# Side-chain substitutions in a minibinder against an Aureimonas endophytica tail assembly chaperone

A loop aspartate marks one end of the binding site on the target, the tail assembly chaperone of Aureimonas endophytica. The starting design, a 66-residue minibinder, meets this aspartate with its first helix, while its second runs from a group of target arginines across a largely nonpolar surface. All structures and binding outcomes described here come from computation, not experiment.

Target sequence: MDISAFRRDSSSLENGMWVEAIPGPDLKPIEGLSLKVRGTDSDAYAFALSRKQLAADGADLEADGSIKPEAMLRIRQELLHEVVLLDWSGLTSGEEKVGYDPDLARQWLLNPDYRDFQDLVQRAAGIANRRVREKTEAAVKN

Starting binder: DPVESIREKMRKLREDFLEEYDRVYSIAEENGAGEDLEIVLEDALEQFLREWGMYEFSLERAKRRQ

Backbone model:
Amino acid sequence: MDISAFRRDSSSLENGMWVEAIPGPDLKPIEGLSLKVRGTDSDAYAFALSRKQLAADGADLEADGSIKPEAMLRIRQELLHEVVLLDWSGLTSGEEKVGYDPDLARQWLLNPDYRDFQDLVQRAAGIANRRVREKTEAAVKN
Amino acid sequence: DPVESIREKMRKLREDFLEEYDRVYSIAEENGAGEDLEIVLEDALEQFLREWGMYEFSLERAKRRQ
Repeated sequence: MDISAFRRDSSSLENGMWVEAIPGPDLKPIEGLSLKVRGTDSDAYAFALSRKQLAADGADLEADGSIKPEAMLRIRQELLHEVVLLDWSGLTSGEEKVGYDPDLARQWLLNPDYRDFQDLVQRAAGIANRRVREKTEAAVKN
Repeated sequence: DPVESIREKMRKLREDFLEEYDRVYSIAEENGAGEDLEIVLEDALEQFLREWGMYEFSLERAKRRQ
């Protein structure tokens, strides 16, 4: 067994990678759009998620101490903005190209009217995780 | 009993996930999504595992208080 079989490309997970051909609401790849995302397997994501779970109190908790479903959704939305989405290419608003702007990202990622965009960002993060995993599998097979 | 209450929520989450997984599989298959099917199903699984992990965190905290 070669030790390289136990090696991961942690750098691309933590620094983010560009992801294209992301399945949209109809489950078909969206053309012309690329998102730069940090994968949800990243240490940055795990650490941020842990902090949000520890901070949950009061209105975020059920009587049994569990986190409410709506708070779980809000935590996901916050992590998509704070940790996952780093950049984009190929977005327009009307006829104008819209470059990446963290404040605009926040507005869309925390607005329930943009759930399809939030799901798209989430899928991109999963693809990033998958690409690292596939790289490891190819190395083991070879 | 907070521990049993959280366990009940986890059982329901698992049941709801299995139903949703079957539903997503059917939609993706109708759209002819080979690799896209795997991506969509993995996304659904990751969502389930994340919520399950949040309940596990709450469960462990509740156990320590008993």

Each mutant is made from, and compared with, the parent, meaning the best design so far. Substitutions always refer to the binder.

## The target's D64 loop and the flanks of the site

The first mutant combines A28→H, E38→D and F57→L. In the parent, A28 grazes target L27, E38 forms a salt bridge with target R130, and F57 rests on target Q53 and L54. Assessed for binding, the mutant is predicted to hold the target less strongly than the parent and is set aside. Binder D38 keeps the salt bridge, but H28 and L57 make no lasting contact. Losing the ring may contribute, although its effect is not isolated.

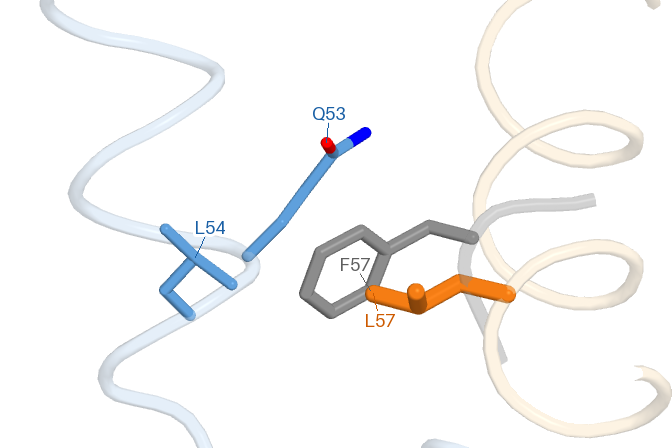
F57→L beside target Q53 and L54, with the old side chain gray, the new one orange and target residues blue. In every panel, a dashed line is a polar contact in that particular model; the discussion ignores those that don't recur across predictions.

K9→Q, I27→L and Y55→N alter both helices. Binder K9 pairs with target D64 and hydrogen-bonds to target S66, I27 touches target L27, and Y55 lies against target S66 and M72. Modeling suggests that these substitutions greatly loosen binding, so the parent stays. The mutant cannot be placed reliably on the target. Loss of the lysine's charge, the tyrosine's ring or both may be responsible.

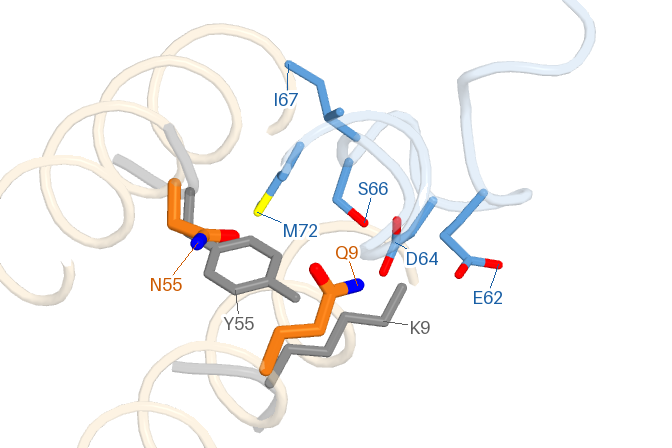
K9→Q and Y55→N, overlaid on the parent's pose, near target D64, S66 and M72.

E35→N removes a binder charge near the similarly charged target E134, and R50→A trims a side chain that leans on target Y45. When introduced together, they have no appreciable effect on predicted binding and are not kept. Neither new residue contacts the target consistently. The original side chains may matter little, or their effects may cancel.

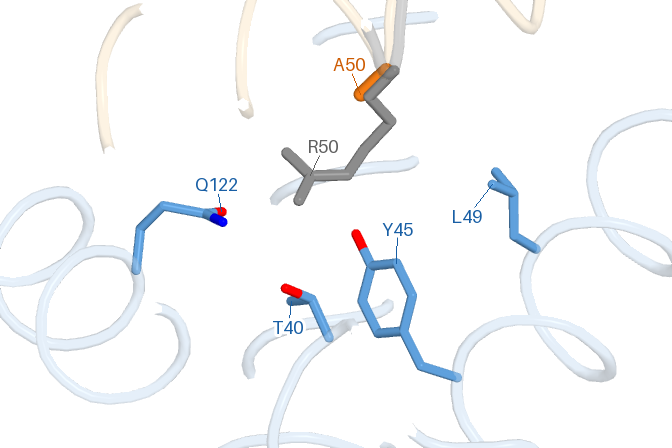
R50→A with target T40, Y45, L49 and Q122.

K9→Y and I27→L revisit the binder lysine that engages target D64 and S66 and the isoleucine beside target L27. Following these substitutions, the binder is expected to bind far more weakly, and the parent stands. No dependable binding geometry emerges. Neither tyrosine nor glutamine can replace the salt bridge, which suggests that the charge matters, but both K9 mutants also carry I27→L.

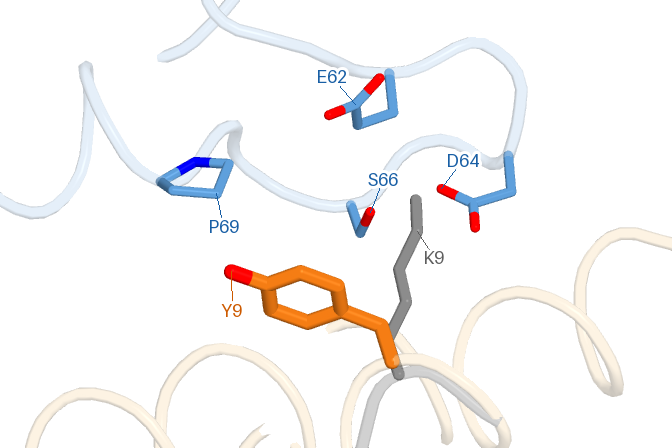
K9→Y, overlaid on the parent's pose, near target E62, D64 and S66.

The next mutant carries S5→R, Q47→K and F57→L. Binder S5 hydrogen-bonds to target D64, Q47 touches target Q122, and F57 covers target Q53 and L54. The predicted consequence is roughly preserved binding, and the parent is retained. Binder R5 meets target D64 without the hydrogen bond, K47 disengages, and L57 only brushes its neighbors. Leucine at position 57 thus appears tolerable, at least in this combination.

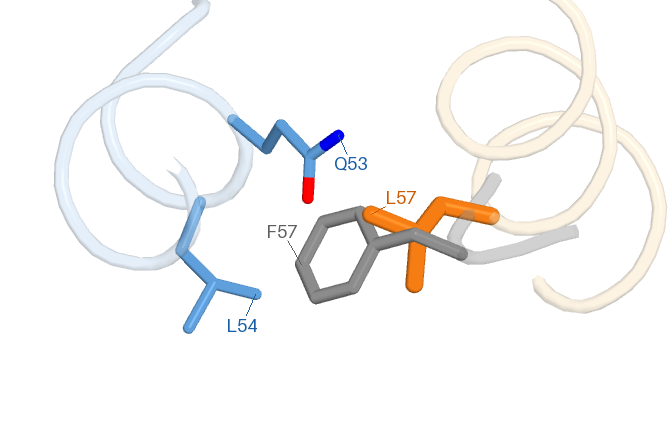
F57→L next to target Q53 and L54.

I6→N and R61→Y affect contacts with one loop: binder I6 sits against target D64, and R61 hydrogen-bonds to the backbone of target G65. When both are introduced, the computed complex is far weaker, and the mutant is dropped. Its placement is too uncertain to assign contacts. The preceding mutant loses both contacts without evident cost, so asparagine may instead disturb the first helix, as it often does in helical proteins.

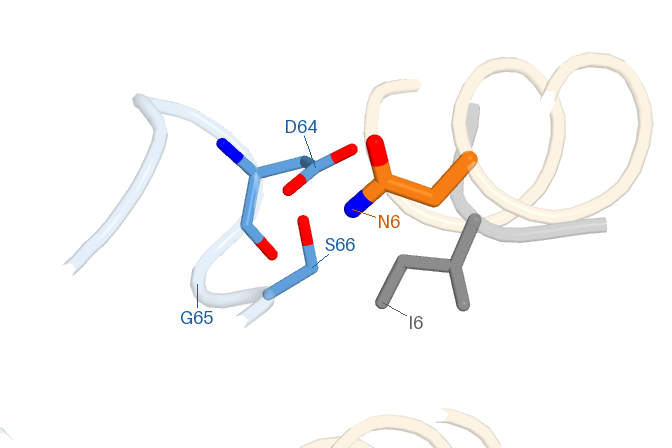
I6→N, overlaid on the parent's pose, beside target D64, G65 and S66.

## The central surface around target Y45 and M72

D43→Y replaces a binder residue lying against target R123, and Y55→T replaces the ring on target S66 and M72. In the computed assessment, this mutant binds less strongly than the parent and is not pursued. Binder Y43 gains hydrogen bonds to target R76 and D119, but T55 scarcely reaches target M72, and binder R50 now approaches the positive target R76. The lost ring and this repulsion may outweigh the new bonds.

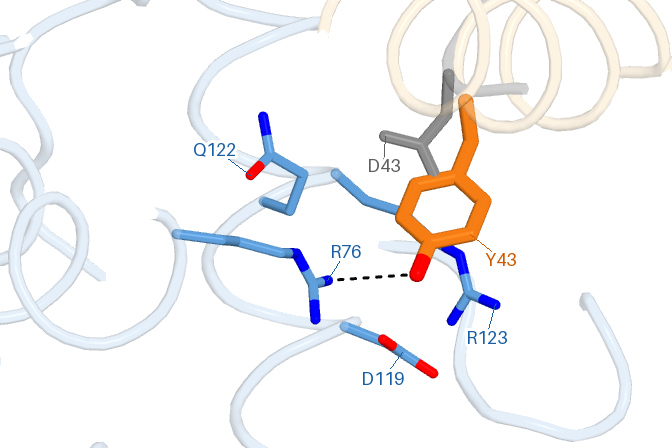
D43→Y among target R76, D119, Q122 and R123.

E46→M, F57→Y and S58→A lie along the second helix. Binder E46 skims target T40, G126 and N129, F57 contacts target Q53 and L54, and S58 adjoins target S66. The modeled complex suggests essentially unchanged binding, so the parent remains. Binder M46 finds no stable partner, Y57 lightly touches target L54, and A58 still meets target S66. The hydroxyl of binder S58 seems dispensable here.

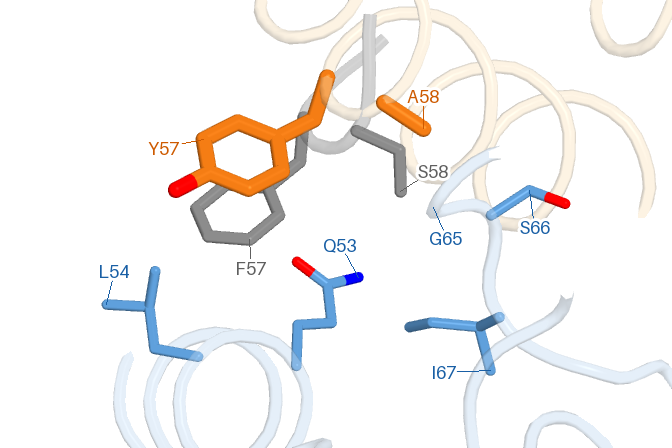
S58→A and F57→Y with target Q53, L54 and S66.

E46→F changes the same loosely engaged glutamate, while E51→K changes one that rests on target M72. Introduced into the binder, the pair improves predicted binding, and this mutant becomes the parent. Binder F46 settles against target T40, Y45 and Q122, and K51 retains the contact with target M72. A rigid ring plausibly fills space that flexible glutamate and methionine leave open, although the charge reversal at position 51 may also contribute.

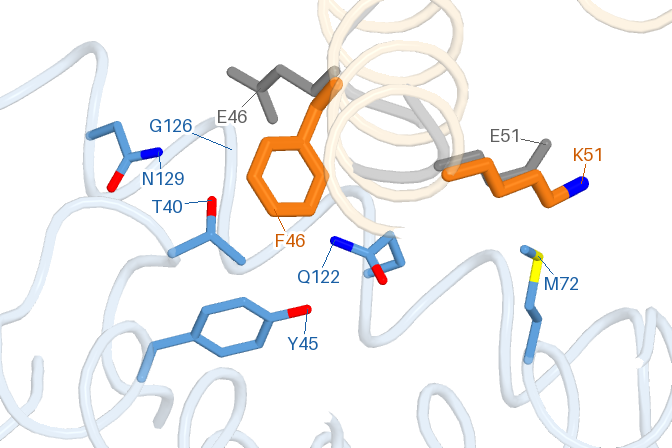
E46→F and E51→K with target T40, Y45, M72 and Q122.

R50→V, M54→F and K63→I follow. In the new parent, R50 touches target L49 and the like-charged R76, M54 contacts target I67, M72 and I75, and K63 has no regular partner. After these substitutions, the binder is predicted to bind more strongly, and all three are carried forward. Binder V50 stays on target L49, F54 adds target L49 and Q53 to the methionine's contacts, and I63 remains unengaged. Fuller nonpolar packing and relief of repulsion are both plausible causes.

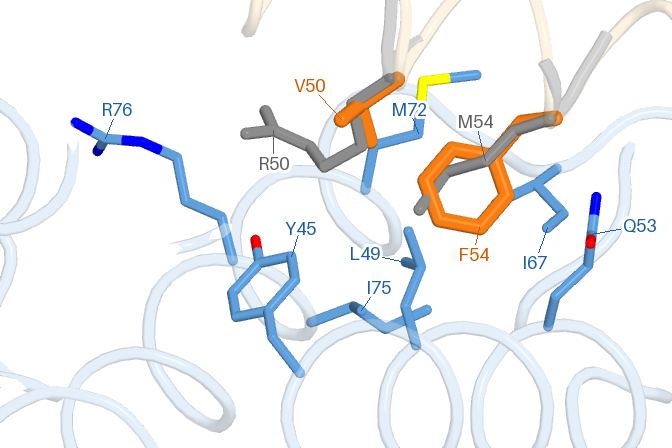
M54→F and R50→V with target L49, Q53, I67, M72, I75 and R76.

F46→T, F54→W and Y55→H exchange three aromatic residues. Binder F46 contacts target T40, Y45 and Q122, F54 nestles among target L49, Q53, I67, M72 and I75, and Y55 meets target S66 and M72. The computed consequence is greatly weakened binding, and the parent is kept. Binder T46 disengages, W54 loses target L49, and H55 loses target S66. Poorer fit across this surface probably explains the result, though no single substitution can be blamed.

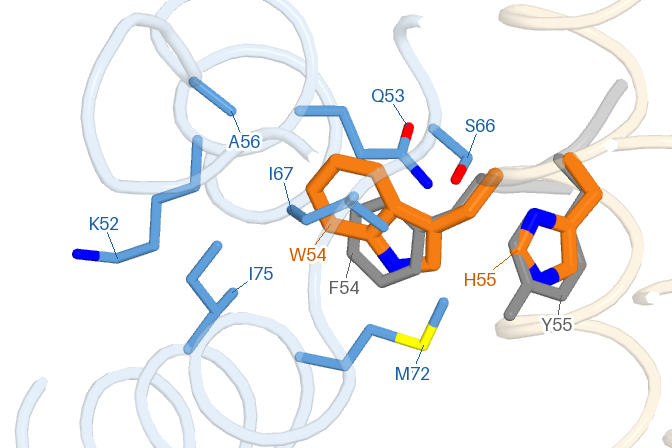
F54→W and Y55→H with target Q53, S66, I67, M72 and I75.

## The edges near target L27 and L54, and the binder's other faces

I27→Q changes a binder residue that now lacks a persistent contact, and F57→I changes the ring on target Q53 and L54. When they are introduced, the modeled complex is about as tight as before, and neither is adopted. Binder Q27 reaches target L27, while I57 keeps the ring's partners, suggesting that a branched aliphatic side chain suffices there.

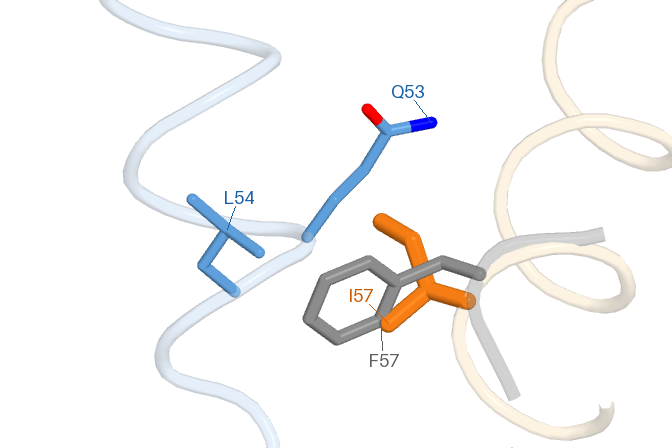
F57→I beside target Q53 and L54.

I27→Q is next combined with A28→G and D36→G. Binder I27 and A28 have no consistent partners, whereas D36 lies against target P23 and P29. Evaluated against the parent, this mutant is predicted to bind more strongly and replaces it. Binder Q27 rests on target L27, both glycines graze that leucine, and G36 also brushes target P23. Because I27→Q brings no gain in the preceding mutant, the glycines may matter, perhaps by removing a carboxylate from a nonpolar patch and making room for the target loop.

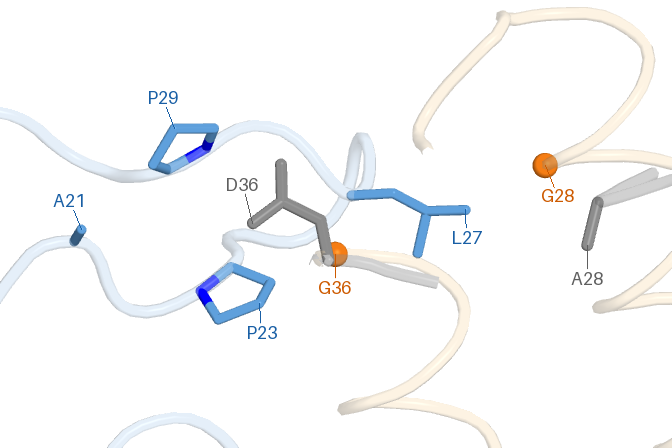
D36→G and A28→G near target P23, L27 and P29.

E8→R and W52→M alter binder residues that make no sustained contact with the target. The model suggests that they leave binding about the same, and the parent continues. Neither replacement engages the target, consistent with positions outside the interface.

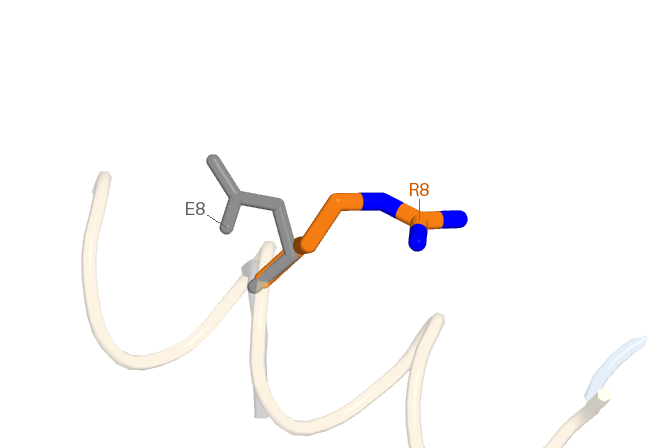
E8→R, with no target residue near enough to be drawn.

E38→P and F57→I replace the binder's salt-bridging glutamate at target R130 and its ring on target Q53 and L54. Placed in this parent, they have little effect on predicted binding and are not retained. Binder P38 only skims target R130, and I57 contacts target Q53. Binder E35 and E42 also pair with that arginine in the parent, which may make the lost bridge redundant. Proline may be tolerated because it sits near the start of the helix.

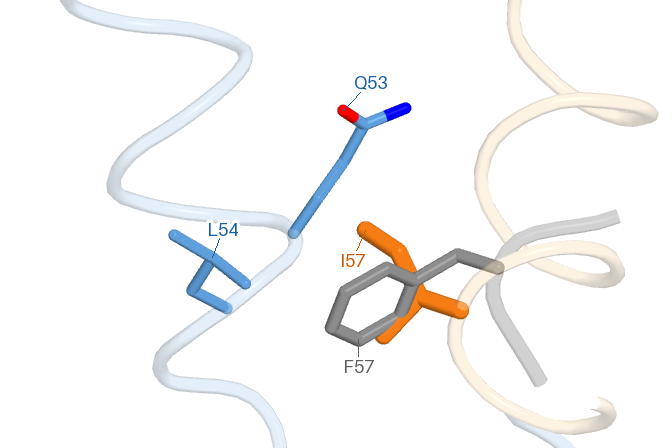
F57→I with target Q53 and L54.

Y21→Q, at a binder position without a stable target contact, accompanies F57→I at target Q53 and L54. The expected consequence is largely preserved binding, leaving the parent in place. Binder Q21 stays unengaged, I57 touches target Q53, and R61 gains a hydrogen bond to the backbone of target L54. That bond may offset one lost between the backbone of binder G53 and target Q53.

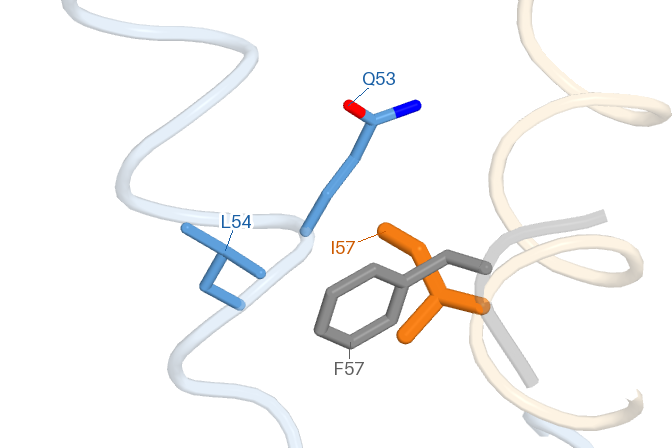
F57→I alongside target Q53 and L54.

## The whole interface

The best design carries I27→Q, A28→G, D36→G, E46→F, R50→V, E51→K, M54→F and K63→I. It is predicted to bind far more strongly than the starting design, and its interface is modeled with confidence.

Final binder: DPVESIREKMRKLREDFLEEYDRVYSQGEENGAGEGLEIVLEDALFQFLVKWGFYEFSLERAIRRQ

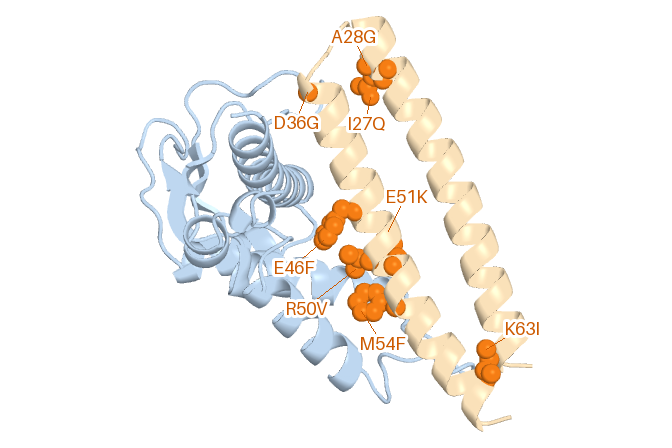
The final complex, with the target pale blue, the binder pale orange and side chains that differ from the start as orange spheres.

The predictions favor a nonpolar center on the binder's second helix: F46 against target T40 and Y45, uncharged V50 on target L49, F54 among target L49, I67, M72 and I75, and Y55 over target S66 and M72. They also favor keeping binder I6 and the positive K9 at the target's D64 loop, and small residues at positions 28 and 36 beside target L27. Binder glutamates complement target R130 and R133, although E38 appears replaceable and E42 is untested. Position 57 accepts several bulky side chains.

The changes to avoid are those found in mutants with weaker predicted binding, chiefly loss of the charge at position 9, asparagine at 6, threonine at 46, tryptophan at 54 and smaller polar residues at 55. Because every mutant combines substitutions, each of these preferences remains an inference.